# Binding a strand and loop of Warthog protein 3

The site on *Caenorhabditis* Warthog protein 3 poses a mixed chemical problem. A strand and its adjoining loop are rich in glutamates, which are costly to shield from water, yet they also carry aromatic and aliphatic side chains that favor burial. A binder, here a nanobody, has to accommodate both.

All structures and outcomes below come from computation, not measurement. Numbering runs sequentially along each chain, without an antibody scheme. Each mutant is made from the baseline, the best design so far, and compared with it.

Target sequence: MLYHVEMFTIILLFGFSLADYCGSDQVPYGMEVHHSGVVRLMCSKPNCYDKNYSDCPERAESRHGCQKSNQWVGGFEKNIEGDLYTMCCEFEGLEKYAKVRYSDVRIRRGEFFEGEEKENDDGDVVKFDVIKDIRMHKDDEGQAYYNLTVLSFNCESIPDVKPAWYQKSQWPYFQFAKN

Starting nanobody: EVQLVESGGGLVQPGGSLRLSCAASGRTSRLRGMAWFRQAPGQEREFVAGISKSGDYTLYADSVRGRFTNSRDNSKNTLYLQMNSLRAEDTAVYYCAARTKAGLMSELMEGDMSYWGQGTLVTVSS

Predicted structure:
């Protein structure tokens, strides 16, 4: 039994693979470009920051990458013409806690980049790589390739972070004493 | 620290199949790409197959492409190598290796691996 819709199911599958994103509670640490041209982000949740730190737009709307110093790429989408749009998530103070590790990682079909995490002896993440920006280009044969800007985020450079248990133990006393 | 332990090696006839496993333990959250290498007696260790952390992207040496399938189950921290249509020249000690460093993975180099298993012997013989 053949449907017109079923005969074109392959087209719908390509449509579903034209976008990917990590969301506001994960970070893009890597990227894959399949031999078919499908692009996927690699996402993780390092334990060094609160998952509510980044502020992401609802859509991948930037056509010219994520240019602000406090932005990283939270996701992307390609339109039907193949143009790349990025979702530029904002992290307050990113330039204070992160520095450029790689400014031009070039990824072609059949390649992938994986960023690094470093842990202390207790298994806590103390540094992690994050993809700040993704730019798409075409080679002389018309094949897409991607340039990544990669930051190294230093969890230990965040000066005012206190454990949640420490702040909770102080609040009952303060509340009774100062009100 | 990460420990890698291979298993599943053994004696098999030409044309047969074998499935290798590599169990990772310890601080495995840092692991990125993983790979299989093999070393026949009197030869240098050679790349066999590689896989990304997600498991979605795989690399194969030309000598095994189409016969071997590399996969991983991150819920069990285990890497697998399904070896089909085995040949006498596949006889070797097979090693599991894992990478933690950042990098582009268009070809997995032996020198880029951070952890190694002790190996499991595969013998393909009549």
């Amino acid at each position: 039994m053949l449907y017109h819709v079923e005969m074109f199911t392959i087209i719908l599958l390509f449509g579903f693979s034209l976008a990917d994103y990590c969301g506001s509670d994960q970070v893009p640490y890597g990227m894959e470009v399949h031999h078919s041209g499908v692009v996927r982000l690699m996402c993780s949740k390092p334990n060094c920051y609160d998952k509510n730190y980044s502020d992401c737009p609802e859509r991948a709307e930037s056509r010219h990458g994520c240019q602000k110093s406090n932005q990283w790429v939270g996701g992307f989408e390609k339109n039907i013409e193949g143009d790349l749009y990025t979702m530029c998530c904002e992290f307050e103070g990113l330039e204070k806690y992160a520095k450029v590790r790689y400014s031009d990682v070039r990824i072609r079909r059949g390649e992938f980049f994986e960023g690094e995490e470093k842990e202390n002896d207790d298994g806590d993440v103390v540094k992690f790589d994050v993809i700040k920006d993704i730019r798409m280009h075409k080679d002389d044969e018309g094949q897409a390739y991607y340039n990544l800007t990669v930051l190294s985020f230093n969890c230990e450079s965040i000066p005012d972070v206190k454990p949640a248990w420490y702040q909770k133990s102080q609040w009952p006393y303060f509340q009774f004493a100062k009100n | 620290e990460v420990q890698l332990v291979e298993s599943g090696g053994g004696l098999v006839q030409p044309g047969g199949s074998l499935r290798l496993s590599c169990a990772a333990s310890g601080r495995t959250s840092r692991l990125r790409g993983m790979a299989w290498f093999r070393q026949a007696p009197g030869q240098e260790r050679e790349f066999v197959a590689g896989i990304s952390k997600s498991g979605d992207y795989t690399l194969y040496a030309d000598s095994v492409r189409g016969r071997f399938t590399n996969s991983r189950d991150n819920s069990k921290n285990t890497l697998y190598l399904q070896m089909n249509s085995l040949r006498a020249e596949d006889t070797a000690v097979y090693y599991c290796a894992a990478r933690t460093k950042a990098g582009l993975m268009s070809e997995l180099m032996e020198g880029d691996m951070s952890y190694w298993g002790q190996g499991t012997l595969v013998t393909v013989s009549s």

## The backbone of the target strand

We begin with M105→V in CDR3. The binder's M105 lies against target F112, and their backbones share a hydrogen bond. Modeling suggests that the binder loses affinity with this substitution. No reliable pose emerges, so any explanation is an inference: short, branched valine may not reach across the ring as flexible methionine does.

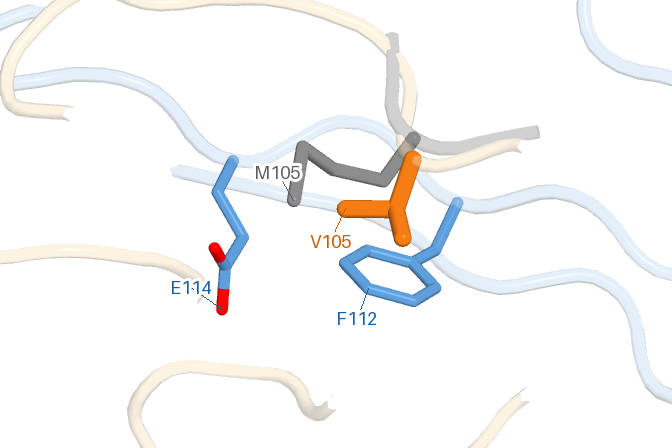
M105→V beside target F112 and E114, with the old side chain gray, the new one orange and target residues blue. In every panel, a dashed line is a polar contact in that particular model; the text follows the consensus of the predictions, so the two can differ.

In CDR1, G33 hydrogen-bonds through its backbone to target E114. As long as G33→L is included, the binder is expected to underperform the baseline. Its placement becomes uncertain. Glycine lets a backbone approach a partner closely, and a leucine side chain plausibly obstructs that approach.

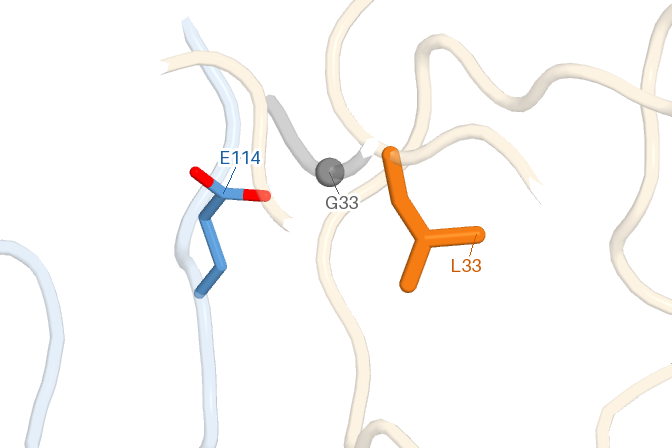
G33→L with target E114.

The substitution A102→L enlarges a CDR3 residue that rests against G115 and E116 in the target loop. The mutant's predicted affinity is lower than the baseline's, and its binding mode is unresolved. A surface that accommodates a methyl group may have no room for leucine.

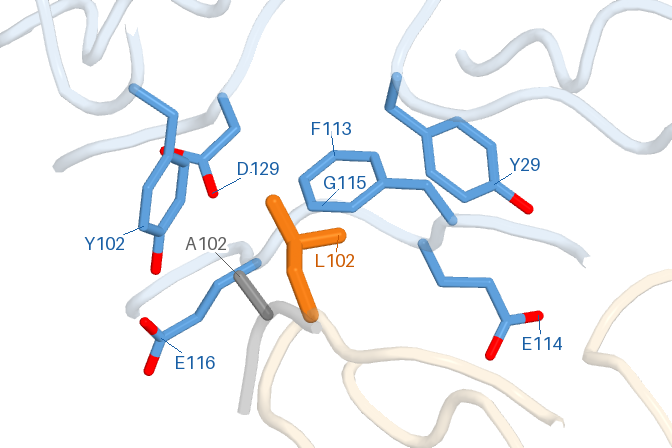
A102→L overlaid on the earlier pose, near target F113, E114, G115 and E116.

Next comes G103→V, at a CDR3 glycine whose backbone hydrogen-bonds to the backbone of target E114. The model says this weakens the interface, and it offers no dependable pose. Valine branches right next to the main chain, where it could hold the two backbones apart.

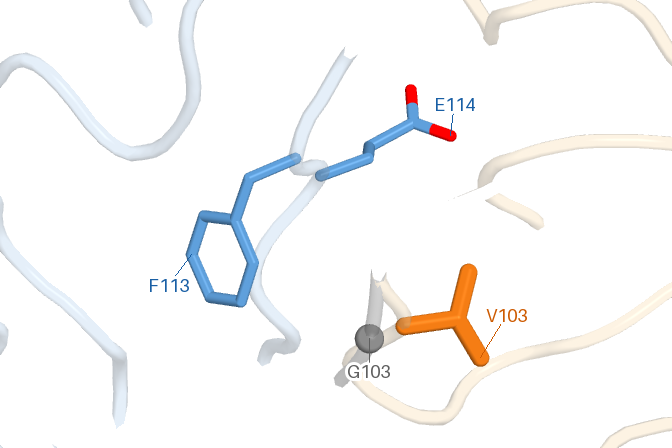
G103→V with target F113 and E114.

G103→H places a polar ring at the same point of backbone pairing with target E114. The binder bearing it is predicted to underperform the baseline, again without a settled pose. Since histidine and valine differ so much in chemistry, the likely trouble is having a side chain here at all.

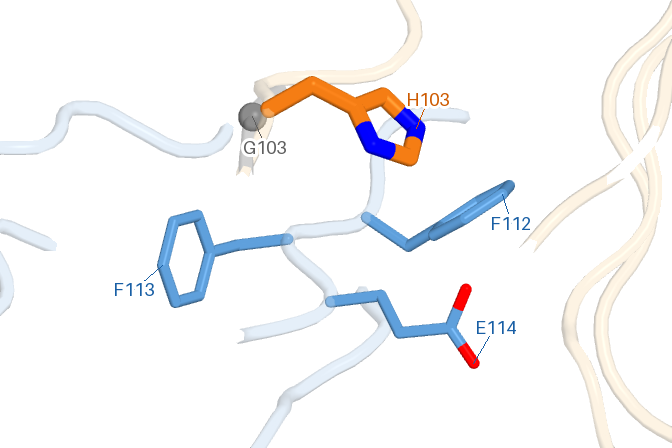
G103→H with target F112, F113 and E114.

## Side chains of CDR1 and CDR3

One mutant combines R27→K with L104→F. In CDR1, R27 only grazes target N120 and D121, while in CDR3, L104 nestles against target I107, E111 and F112. Modeling suggests a loss of affinity for the pair, and the complex is poorly defined. Lysine preserves the charge at a peripheral position, so a rigid ring crowding the leucine's place is the more tempting explanation, but neither substitution is tested alone.

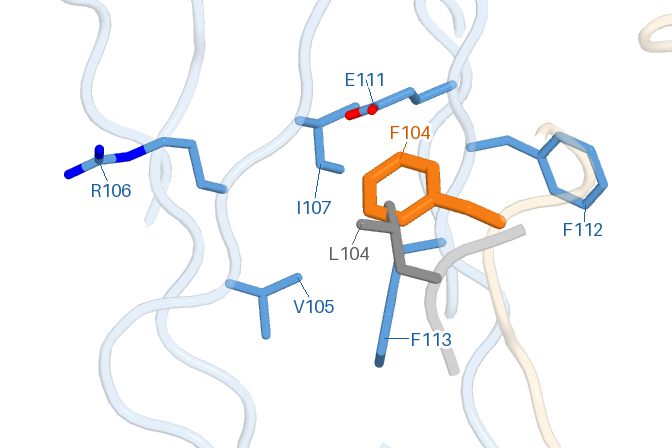
L104→F overlaid on the earlier pose, near target V105, I107, E111, F112 and F113.

Another pair is R32→Y with G103→Y. In CDR1, R32 forms a salt bridge with target E117 and a hydrogen bond to the backbone of target G115; G103 pairs with the target's E114 backbone. With both substitutions included, the binder is expected to fall behind the baseline. No trustworthy pose is available. The earlier results at 103 suggest that a tyrosine there could be enough to cause the loss, so this mutant says little about position 32.

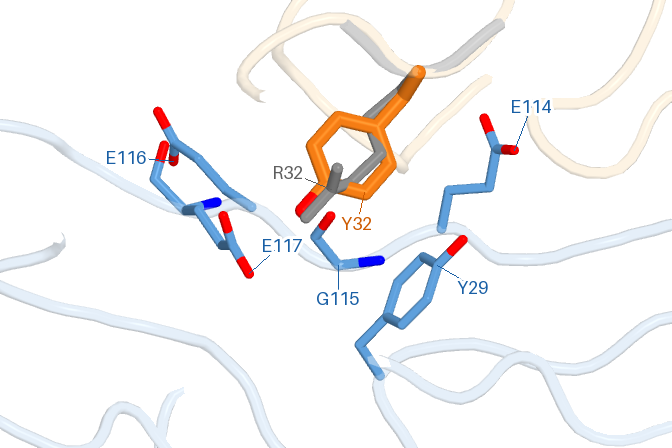
R32→Y overlaid on the earlier pose, near target E114, G115, E116 and E117.

## CDR2 and the edges of the site

D56→T alters a CDR2 aspartate that makes only glancing contact with target R40. The mutant's predicted affinity is higher, and it becomes the baseline. T56 hydrogen-bonds to target E32. Binder Y57 gains contact with target H34, and binder L104 trades its packing against target E111 for V105. The likely gain comes from replacing a carboxylate, which would repel the glutamate, with a hydroxyl that can donate a hydrogen bond to it.

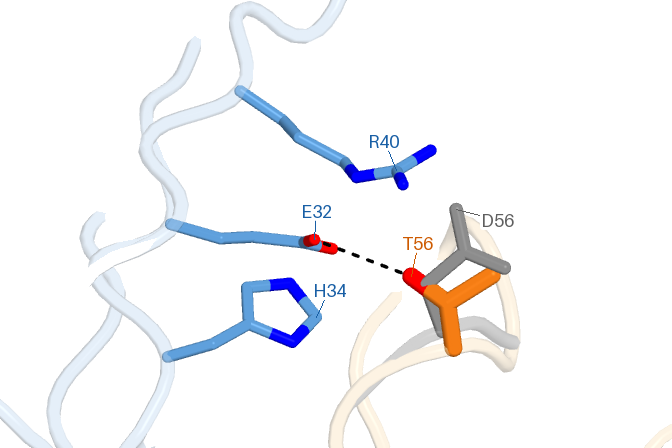
D56→T with target E32, H34 and R40.

On that background come R30→S and T58→A. In CDR1, R30 brushes target E117, while T58 in CDR2 has no consistent contact with the target. The model says the pair strengthens the interface, and both are carried forward. S30 skims target E117 and E119, A58 still makes no lasting contact, and a salt bridge between binder R99 and target E114 disappears. These contacts do not explain the gain, and neither substitution can be credited alone.

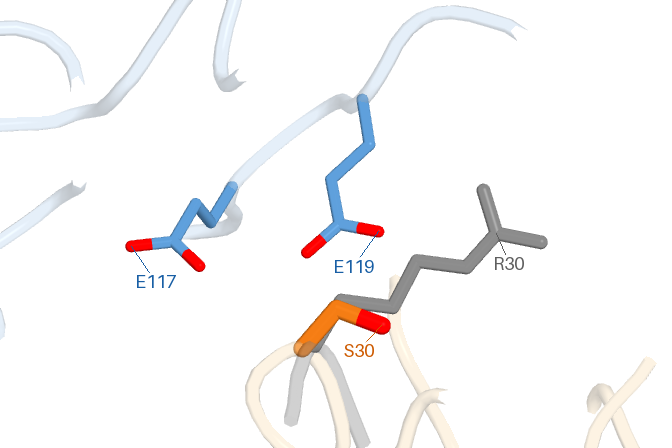
R30→S with target E117 and E119.

## CDR3 against the strand

L104→E puts a charge where the binder's leucine now lies against target I107, E111 and F113. The binder bearing it is predicted to perform far worse than the baseline, and it has no well-defined pose. A carboxylate here would probably lose water to nonpolar neighbors while also facing the like charge of target E111.

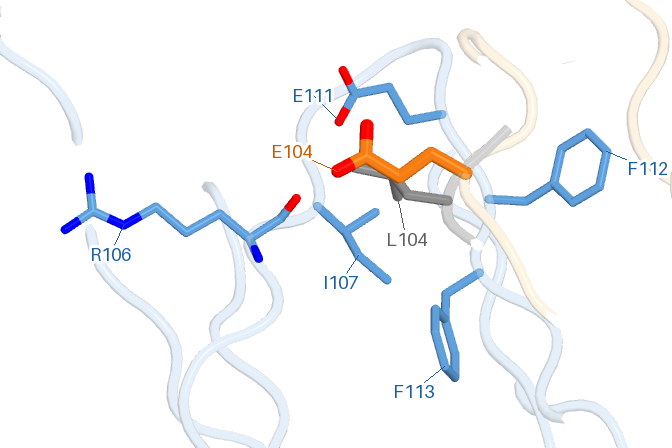
L104→E overlaid on the earlier pose, near target I107, E111, F112 and F113.

G103→D returns to the glycine paired with the backbone of target E114. Modeling suggests a large loss of affinity, with no convincing placement of the binder. Aspartate presumably shares the crowding problem of the other replacements, and the target's nearby glutamates may add repulsion.

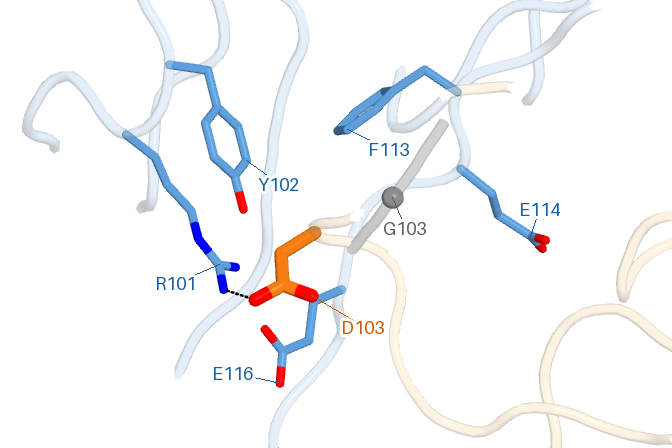
G103→D with target F113, E114 and E116.

G103→P ties the side chain back onto the main chain at that same link to target E114. As long as it is included, the binder is expected to trail the baseline by a wide margin. The pose is again uncertain. Besides adding bulk, proline lacks an amide hydrogen and restricts backbone angles, any of which could disrupt the pairing.

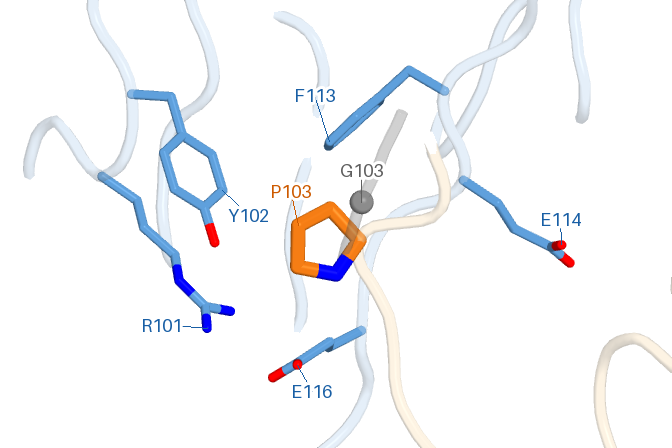
G103→P with target F113, E114 and E116.

## The target's acidic loop and its neighbors

Now R32→Y is made alone. In the current baseline, R32 lies against target Y29 and E114 and hydrogen-bonds to the backbone of target G115. The mutant's predicted affinity is much higher, and it becomes the baseline.

The pose shifts, with Y32 resting against target E116 and hydrogen-bonding to the backbone of target E117. Binder Y57 gains contact with target M42, and framework R65 with target H35. The binder gives up its R27 salt bridge and S29 hydrogen bond to target E119, along with a hydrogen bond from S52 to target E32. Tyrosine's flat ring and hydroxyl may fit this loop better than arginine does, though the benefit may be spread across the shifted interface. The earlier loss with R32→Y plausibly came from G103→Y, although the background also differs.

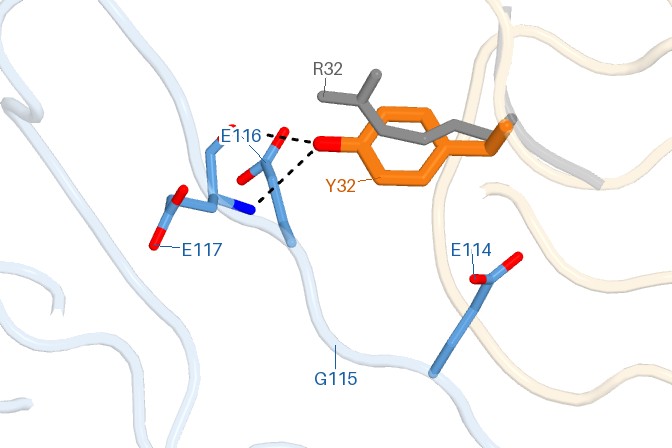
R32→Y with the old binder overlaid on the new pose, near target E114, G115, E116 and E117.

The next mutant pairs S52→N with L104→G. In CDR2, S52 sits against target F112, while L104 now makes only light contact with target V105 to I107 and E111 to F113. The model says the pair greatly weakens the interface, leaving the pose undetermined. Asparagine might crowd the phenylalanine, and glycine might leave a gap or loosen CDR3, but the two effects cannot be separated.

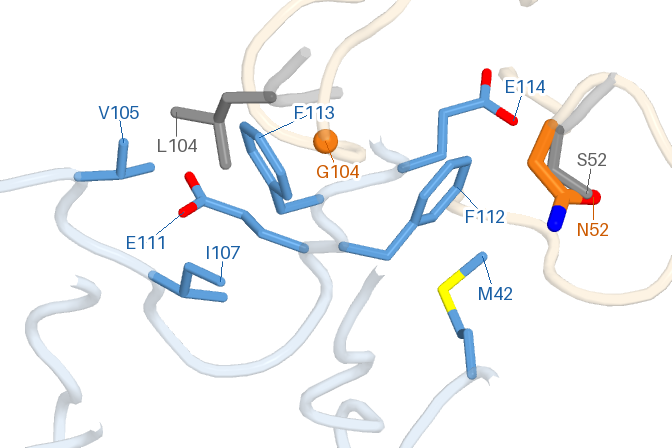
L104→G and S52→N overlaid on the earlier pose, near target V105, I107, E111, F112 and F113.

A102→G removes the methyl group from the residue lying against target G115 and E116. The binder bearing it is predicted to perform about like the baseline, which therefore keeps its alanine. G102 hydrogen-bonds through its backbone to target E116, perhaps offsetting the lost packing. Together with the leucine result, this suggests that the position mainly needs to be small.

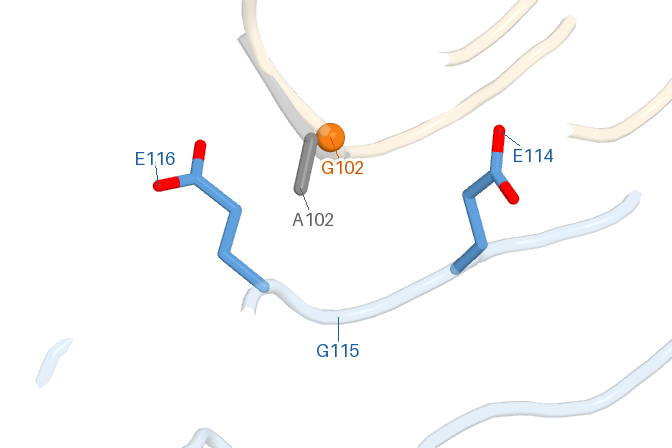
A102→G with target E114, G115 and E116.

G33→P is combined with L108→F. The G33 backbone hydrogen-bonds to target E114, whereas L108 in CDR3 has no regular contact with the target. Modeling suggests that the binder loses affinity, so neither is kept. P33 lacks the hydrogen bond and only brushes target F112 and E114, while F108 likewise makes no persistent contact. Proline's missing amide hydrogen is a likely cause, consistent with leucine's loss at 33, but an indirect effect of F108 remains possible.

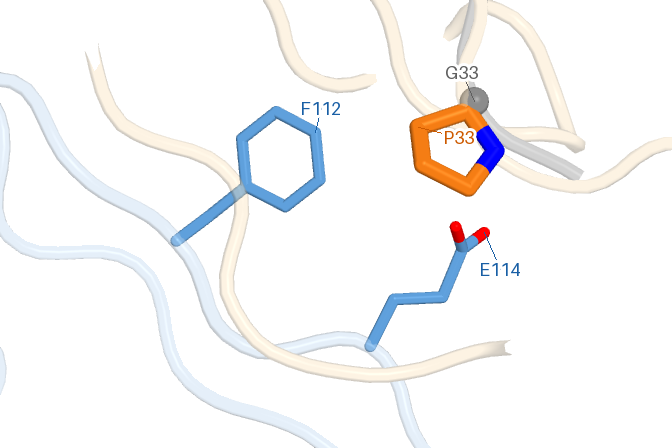
G33→P with target F112 and E114.

## What this target wants

The best design carries R30→S, R32→Y, D56→T and T58→A. Its interface is modeled with confidence, and it is predicted to bind much better than the starting nanobody.

Final nanobody: EVQLVESGGGLVQPGGSLRLSCAASGRTSSLYGMAWFRQAPGQEREFVAGISKSGTYALYADSVRGRFTNSRDNSKNTLYLQMNSLRAEDTAVYYCAARTKAGLMSELMEGDMSYWGQGTLVTVSS

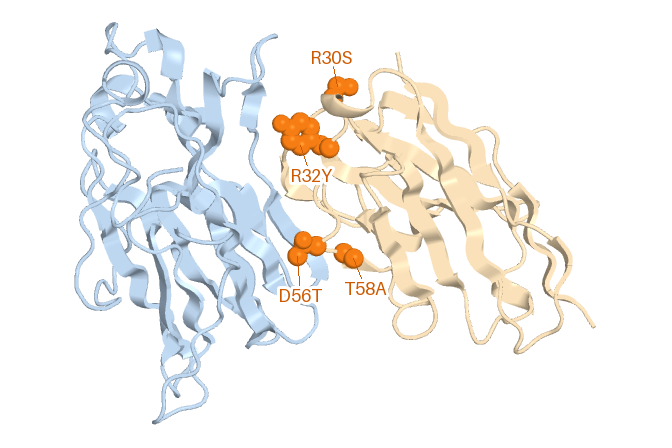
The whole final complex, with the target pale blue, the binder pale orange and side chains that differ from the start as orange spheres.

The predictions favor a close approach to the target strand. Binder G103 and M105 pair backbone to backbone with target E114 and F112, while the backbones of binder G33 and K53 also hydrogen-bond to E114. Glycine is preferred at 33 and 103, and alanine or glycine at 102.

Around this core, binder S52, Y57, L59 and M105 cover target F112, with Y57 also reaching target E32, R40 and M42. Methionine is favored over valine at 105. Leucine remains the best-supported choice at 104, although it is not a firm contact in the final pose. Toward the edges, the models prefer tyrosine at 32 against the acidic loop and neutral threonine over aspartate at 56.

The predictions argue against any tested side chain at 103, bulk at 33 or 102, proline where the backbone makes hydrogen bonds, and negative charge at 104. Despite the target's many glutamates, they favor backbone pairing and close fit over simply supplying opposite charges.